# Side-chain replacements in a nanobody against a DsrE family protein

The target, an archaeal DsrE family protein: MCGKLLVVILSGDDQYKVQWGLRLALNSYRHPYGEKLVDDVKVLLFGLGCSIVNPKMPYYEKFKERINALTDASVEVATCVSIVKQINLEEESKVLGIKLVHASVYTSQCVSEGYTIMTF

The starting nanobody, numbered sequentially along its chain: QVQLVESGGGLVQAEGSLRLSCLVSGDVHRVLFMGWYRQAPGKQREFVARIWSDGDKYYADSVRGRFTISKDNSKKTLYLQMGSLQPEDTAVYYCRLPAGRAYWGQGTQVTVSS

The two are predicted to dock like this:
């Protein structure tokens, strides 16, 4: 039994936290030496984390690269639909293969399914 | 091993319709979504439509209301119904499936004449 991880990206204004949170999510699911360390990993963009898909951000290309690596590895990346609509980033999120969810419902489902939550 | 084969492209007049198919073969595990992308001459490949494993559908703004993505799990086939086609829809259309790694088809040409 390897467990399940939900990585929540909250600090969208801190590129260090964003990049390490996304790296941890990928490496926990697909270790560089090919071992799968946990049974499932999910990523939720929430709060300021919803803004990392803004093409005008200075680190956008790096964030985009990390999100693509996650989805290619079959790690689900989700974002809060209410926030992205309010800040007009709904289309940008869809283009990047990010699932639009109601954050309270999504996190509650992860808790009920036994996900351990880490925030960045 | 996973293989994706697109079909259904061709030449069509503006305002016409086409239905693209993508046949998925091989042993597929843990699929988050399947999608269609397109690449026009001299342009970068762009997202067109996505269907998630739970049935949710997303569309690029440029095609919303004109295109419909669907799937038939019994036939292991992804579809893109394209209506109200315009010359700017001319492109090679690709299906994509991320399943541990990204899988792409070889593409099918769609040409819309005015």
């Amino acid at each position: 039994m390897c467990g399940k991880l939900l990585v929540v990206i909250l600090s969208g204004d801190d590129q260090y936290k964003v990049q390490w949170g996304l790296r941890l999510a990928l490496n926990s699911y697909r270790h560089p030496y090919g071992e799968k360390l946990v049974d499932d990993v999910k990523v939720l963009l929430f709060g300021l984390g919803c803004s990392i898909v803004n093409p005008k951000m200075p680190y956008y290309e790096k964030f985009k690269e990390r999100i693509n690596a996650l989805t290619d590895a079959s790690v689900e990346v989700a974002t809060c639909v209410s926030i992205v609509k309010q800040i007009n980033l709904e289309e940008e999120s869809k283009v990047l293969g990010i699932k639009l969810v109601h954050a309270s419902v999504y996190t509650s489902q992860c808790v009920s399914e036994g996900y351990t939550i880490m925030t960045f | 091993q996973v293989q994706l084969v697109e079909s259904g492209g061709g030449l069509v007049q503006a305002e016409g319709s086409l239905r693209l198919s993508c046949l998925v073969s091989g042993d597929v595990h843990r699929v988050l979504f399947m999608g269609w992308y397109r690449q026009a001459p001299g342009k970068q490949r762009e997202f067109v439509a996505r269907i998630w494993s739970d049935g949710d559908k997303y569309y690029a703004d440029s095609v919303r209301g004109r295109f419909t993505i669907s799937k038939d799990n019994s036939k292991k086939t992804l579809y893109l119904q394209m209506g109200s086609l315009q010359p700017e829809d001319t492109a090679v259309y690709y299906c994509r499936l991320p399943a541990g790694r990204a899988y792409w088809g070889q593409g099918t040409q769609v040409t819309v004449s005015s």

All structures and changes in binding described here were predicted by computer, not measured at the bench.

## Design 1: tyrosine 58 to phenylalanine

Changing tyrosine 58 to phenylalanine in the binder's CDR2 was predicted to diminish binding. The ring still lay against target Lys94 and now met Val95, but without a hydroxyl it lost the hydrogen bond to the Leu100 backbone. Binder Asp56 also lost its salt bridge to target Lys99, and binder Phe47 its contact with Val95, so the cost may have been spread over several residues. The starting nanobody remained the working design.

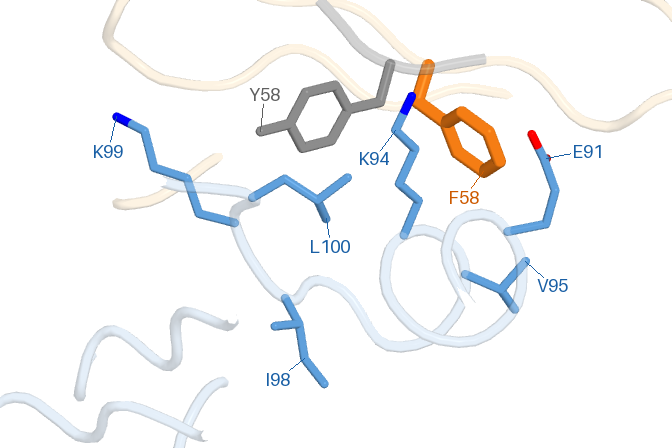
Tyrosine 58 (gray) to phenylalanine (orange), with target residues including Lys94, Val95 and Leu100 in blue. Each close-up shows one of several predicted models, with close polar atoms joined by dashes; the description keeps to bonds found in a majority of the models.

## Design 2: arginine 96 to glycine

Replacing CDR3 arginine 96 with glycine was predicted to diminish binding sharply. The arginine had formed a salt bridge with Asp72 on a target helix. Glycine offers neither charge nor reach, which probably explains why no reliable complex emerged. Arg96 stayed.

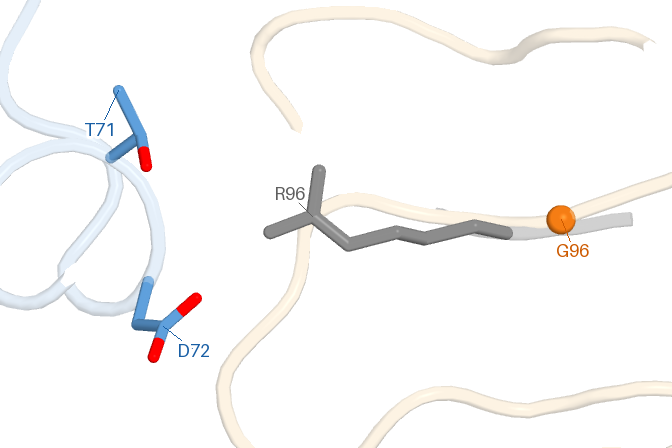
Arginine 96 to glycine, with target Thr71 and Asp72.

## Design 3: arginine 30 to proline

In CDR1, arginine 30 to proline was predicted to diminish binding greatly. The arginine had formed a salt bridge with target Asp40 and hydrogen bonds with Tyr29 and Ser74, using its backbone as well as its side chain. Proline lacks a backbone NH and restricts the loop's shape, either of which may have mattered. The binder could not be placed with confidence, and the replacement was dropped.

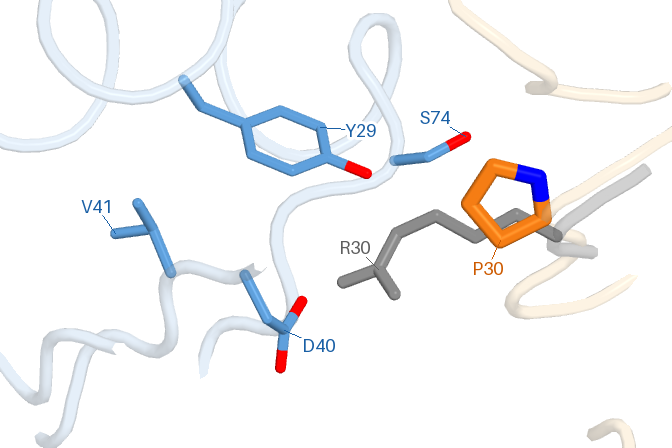
Arginine 30 to proline, with target Tyr29, Asp40 and Ser74.

## Design 4: alanine 102 to glutamine

Alanine 102 to glutamine, in CDR3, was also predicted to diminish binding greatly and was discarded. The alanine's methyl group had rested against target Asp72. A longer side chain may not fit there, although the modelled complex was too uncertain to show a clash.

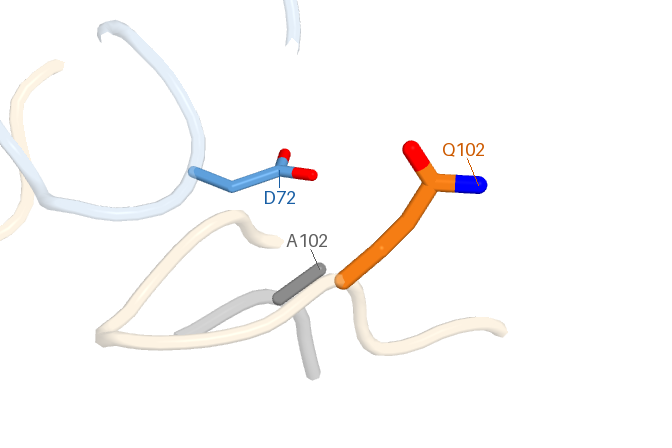
Alanine 102 to glutamine, with target Asp72.

## Design 5: arginine 101 to methionine

Exchanging CDR3 arginine 101 for methionine left predicted binding about the same. Both residues made a backbone-to-backbone hydrogen bond with target Asp72, a contact that needs no particular side chain. With nothing gained, the working design kept its arginine.

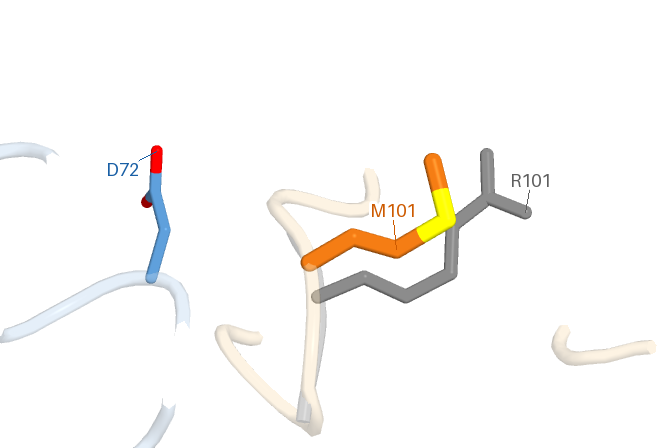
Arginine 101 to methionine, with target Asp72.

## Design 6: arginine 50 to asparagine and alanine 99 to proline

Together, arginine 50 to asparagine in CDR2 and alanine 99 to proline in CDR3 were predicted to diminish binding severely. Binder Arg50 had hydrogen-bonded to the backbone of target Lys94, while binder Ala99 only grazed Asp72 and Ser74. Asparagine may be too short, or proline may have distorted CDR3. No dependable structure distinguished these possibilities, and neither replacement was kept.

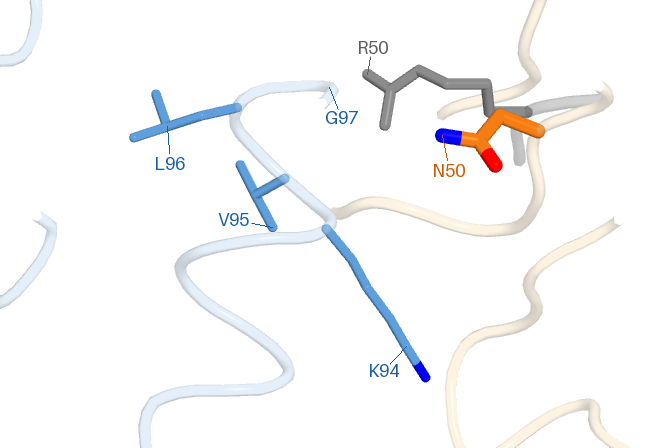
Arginine 50 to asparagine, with target Lys94, Val95 and Gly97.

## Design 7: arginine 50 to glutamine and alanine 99 to leucine

Pairing arginine 50 to glutamine with alanine 99 to leucine was likewise predicted to diminish binding severely. Glutamine reaches farther than asparagine but remains shorter than arginine and uncharged, while leucine adds bulk near target Asp72 and Ser74. The binder's position was again unresolved, and the pair was set aside with neither singled out as the cause.

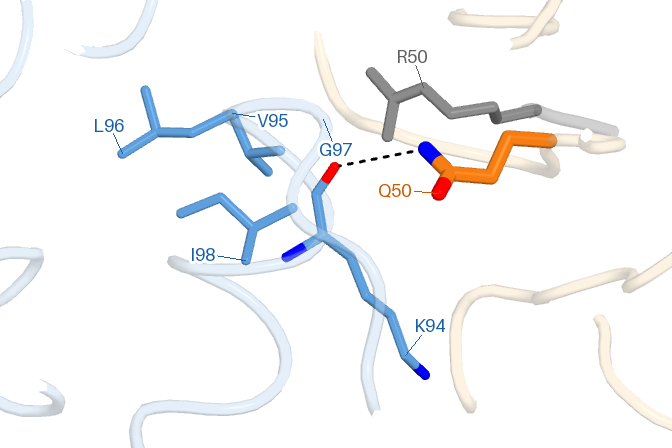
Arginine 50 to glutamine, with target Lys94, Gly97 and Ile98.

## Design 8: tryptophan 52 to proline and tyrosine 58 to valine

The CDR2 replacements tryptophan 52 to proline and tyrosine 58 to valine were jointly predicted to diminish binding greatly. The tryptophan had covered target Gly97, Ile98 and Lys99, and the tyrosine had contacted Lys94 and Leu100. Removing both rings plausibly stripped away too much contact surface. No credible complex was obtained, and the working design was unchanged.

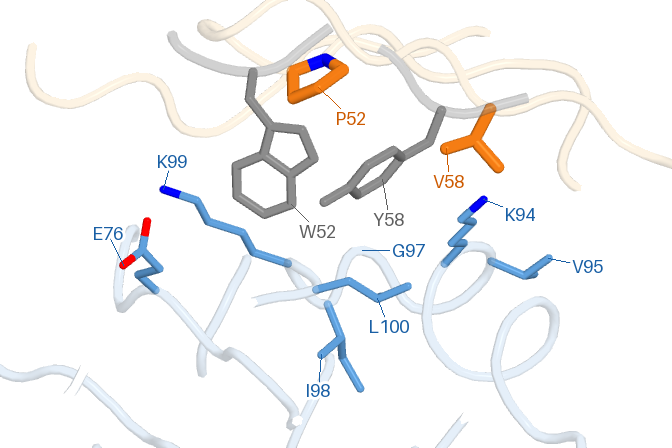
Tryptophan 52 to proline and tyrosine 58 to valine, with target Lys94 and Gly97 through Leu100.

## Design 9: proline 98 to asparagine

Changing CDR3 proline 98 to asparagine was predicted to boost binding. Proline had simply rested against target Asp72, whereas asparagine hydrogen-bonded to Ser74 and the Thr71 backbone. Its amide, both a donor and an acceptor, appears well suited to this polar patch.

Elsewhere, binder Phe47 gained contact with target Lys94, binder Tyr58 with Lys99, and the backbone of binder Arg101 with Ser74, while binder Arg30 loosened its hold on Tyr29 and Ser74. This became the working design.

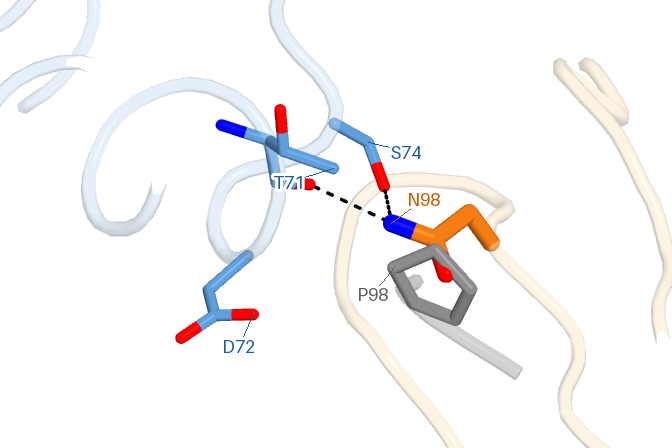
Proline 98 to asparagine, with target Thr71, Asp72 and Ser74.

## Design 10: aspartate 54 to tyrosine

On this new background, aspartate 54 to tyrosine in CDR2 was predicted to diminish binding sharply. The aspartate had formed a salt bridge with Lys99 on a target strand, which a bulky, neutral ring cannot reproduce. That loss may be why no reliable binding arrangement was found. Asp54 was retained.

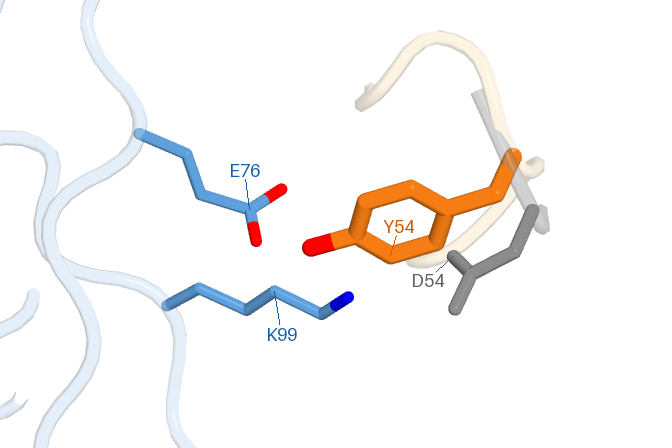
Aspartate 54 to tyrosine, with target Glu76 and Lys99.

## Design 11: arginine 30 to leucine

Leucine in place of the binder's arginine 30 was predicted to diminish binding. The hydrogen bond to target Tyr29 and salt bridge to Asp40 disappeared, and leucine found no lasting partner. Binder Tyr58 also lost close contact with target Lys99 and Leu100. A hydrophobic side chain seems a poor match for these polar surroundings, and it was not adopted.

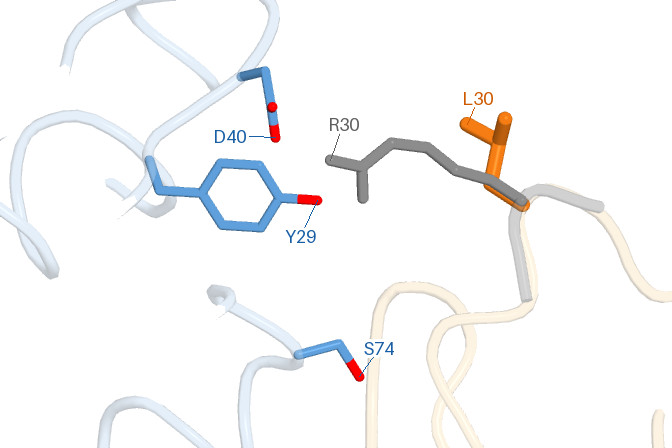
Arginine 30 to leucine, with target Tyr29, Asp40 and Ser74.

## Design 12: arginine 30 to lysine and tyrosine 58 to asparagine

The combination of arginine 30 to lysine and tyrosine 58 to asparagine was predicted to boost binding. Binder Lys30 gave up the bonds to target Tyr29 and Asp40 and sat near the like-charged Lys36. Binder Asn58 kept contact with target Lys94 but not with Lys99 or Leu100, and binder Asp56 lost its salt bridge to Lys99.

Those losses do not explain the improvement, but target Lys94 gained a hydrogen bond from the backbone of binder Tyr59 and a salt bridge with framework Asp61. The smaller residue at 58 may have let this region settle closer, although neither replacement was tested alone. Both entered the working design.

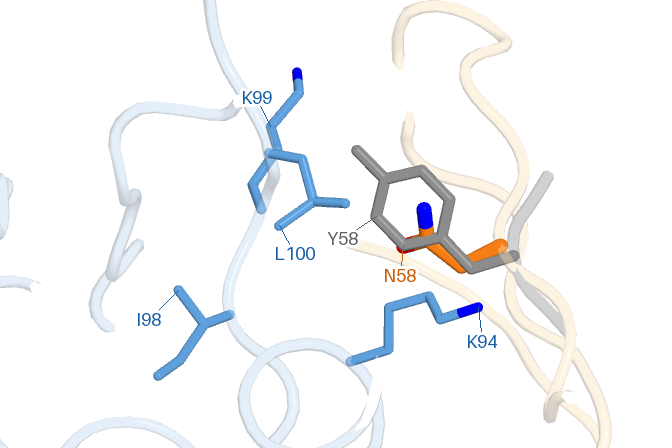
Tyrosine 58 to asparagine, with target Lys94, Lys99 and Leu100.

## Design 13: arginine 50 to phenylalanine and aspartate 54 to glutamate

Combining arginine 50 to phenylalanine with aspartate 54 to glutamate was predicted to diminish binding greatly. Arg50 had lain against target Gly97 while bonding to the Lys94 backbone, a bond that a phenyl ring cannot make. Glutamate preserved the charge that had paired with target Lys99, but on a longer arm. The complex was too uncertain to apportion the loss, and both were rejected.

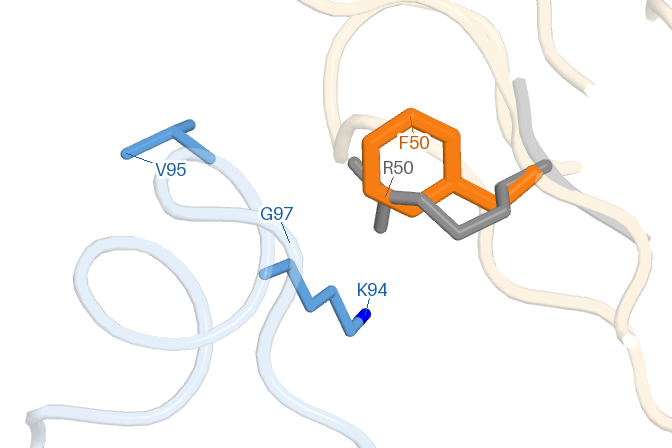
Arginine 50 to phenylalanine, with target Lys94, Val95 and Gly97.

## Design 14: glycine 100 to leucine

At CDR3 position 100, glycine to leucine was predicted to diminish binding steeply. Glycine had only brushed target Arg30, Ala73 and Ser74, and leucine made similarly faint contact with Tyr29, Lys36, Ala73 and Ser74. These contacts do not account for the loss. The loop may need glycine's small size or backbone freedom. Gly100 stayed.

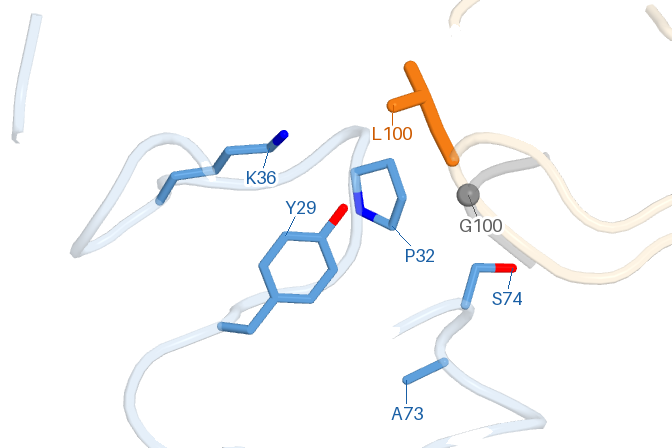
Glycine 100 to leucine, with target Tyr29, Lys36, Ala73 and Ser74.

## Design 15: arginine 50 to tyrosine and tyrosine 59 to threonine

Arginine 50 to tyrosine, made alongside CDR2 tyrosine 59 to threonine, was predicted to diminish binding greatly. Tyr50 still met target Gly97 but lost the hydrogen bond to the Lys94 backbone, whereas Thr59 preserved its own backbone bond to Lys94. Binder Phe33 also parted from target Thr71. New contacts from binder Leu32 to target Val75 and binder Asn58 to the Ile98 backbone evidently did not compensate. Position 50 was the likelier cause, though not isolated, and neither replacement was carried forward.

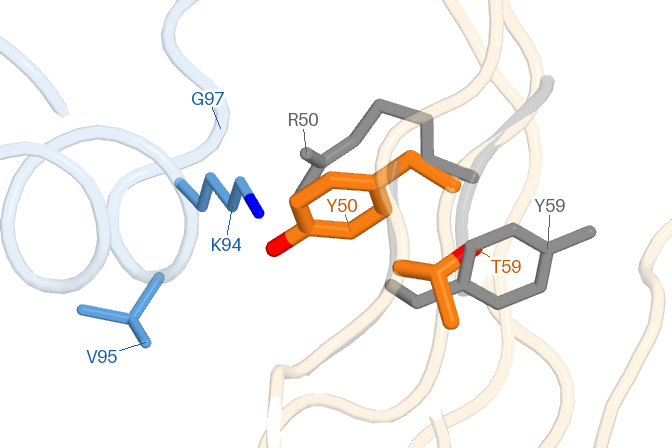
Arginine 50 to tyrosine and tyrosine 59 to threonine, with target Lys94, Val95 and Gly97.

## Design 16: arginine 50 to lysine

On its own, arginine 50 to lysine was predicted to diminish binding severely. No trustworthy complex emerged, so positive charge alone appeared insufficient. Arginine's longer reach and flat guanidinium group may be needed to bond to the target's Lys94 backbone while lying against Gly97, a reading consistent with every other replacement here. Arg50 was kept.

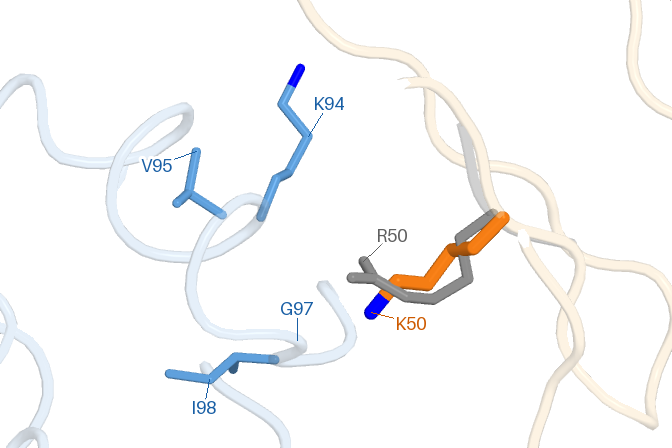
Arginine 50 to lysine, with target Lys94, Gly97 and Ile98.

## Design 17: phenylalanine 33 to aspartate and arginine 101 to asparagine

Phenylalanine 33 to aspartate in CDR1, with arginine 101 to asparagine in CDR3, was predicted to diminish binding greatly. The ring's contact with target Thr71 vanished, aspartate made no consistent contact, and binder Asn98 lost its bond to the Thr71 backbone. Asn101 did hydrogen-bond to target Arg30 and, through its backbone, to Ser74, where arginine had made only glancing contact. Disruption around Thr71 probably outweighed these gains, although the replacements were not separated. Both were dropped.

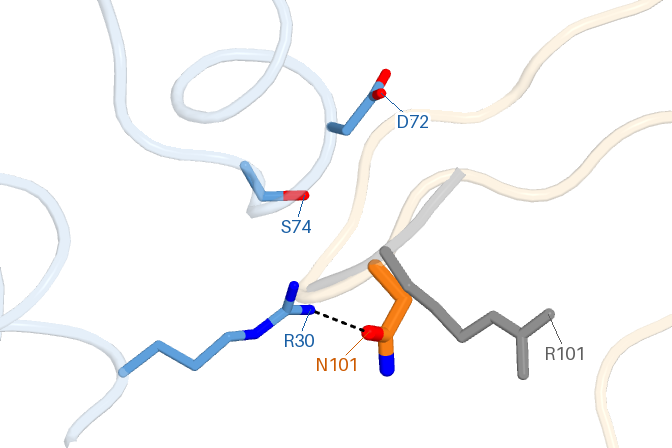
Arginine 101 to asparagine, with target Arg30, Asp72 and Ser74.

## Design 18: lysine 57 to threonine

Predicted binding was essentially unchanged by lysine 57 to threonine in CDR2. Neither residue made persistent contact with the target, which probably explains the tolerance. The working design kept Lys57.

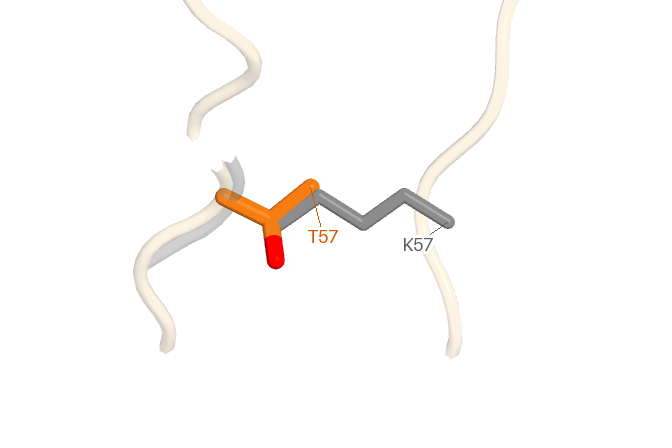
Lysine 57 to threonine, with no target residue near enough to be drawn.

## The resulting nanobody

Design 12 was the best overall, carrying proline 98 to asparagine, arginine 30 to lysine and tyrosine 58 to asparagine. Its interface was modelled with confidence, and its predicted binding was far stronger than that of the starting nanobody.

Its sequence: QVQLVESGGGLVQAEGSLRLSCLVSGDVHKVLFMGWYRQAPGKQREFVARIWSDGDKNYADSVRGRFTISKDNSKKTLYLQMGSLQPEDTAVYYCRLNAGRAYWGQGTQVTVSS

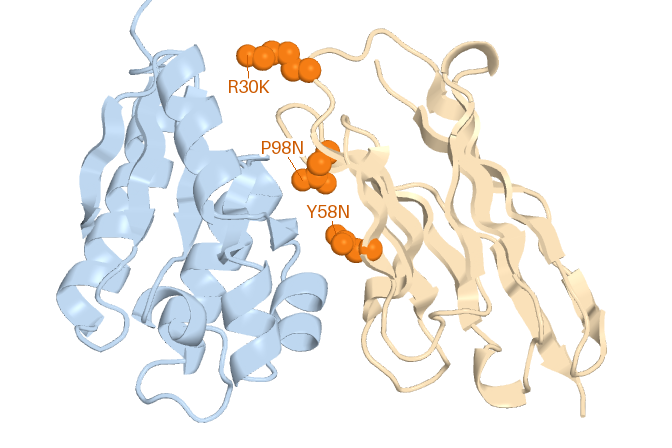
The whole final complex, with the target pale blue, the binder pale orange and the side chains that differ from the start as orange spheres.

## What this target wants from a binder

The predictions favor a binder that holds two patches. At target Thr71, Asp72 and Ser74, they favor arginine at binder position 96 for the salt bridge, asparagine at 98 for hydrogen bonds, and small residues at 100 and 102. Binder Phe33 rested against Thr71, and Leu32 against Ser74 and Glu76.

Across target Lys94 to Lys99, they favor arginine specifically at binder position 50 and an acidic residue at 54, with Trp52 and framework Phe47 supplying aromatic surface. The backbone of binder Tyr59 and the carboxylate of Asp61 engaged Lys94 in the best design. Asn58 and Lys30 are supported only as a pair, while threonine at 57 and methionine at 101 were tolerated without benefit.

The predictions argue against removing the charges at binder positions 54 and 96, enlarging 100 or 102, placing proline or leucine at 30, or replacing Arg50, even with lysine.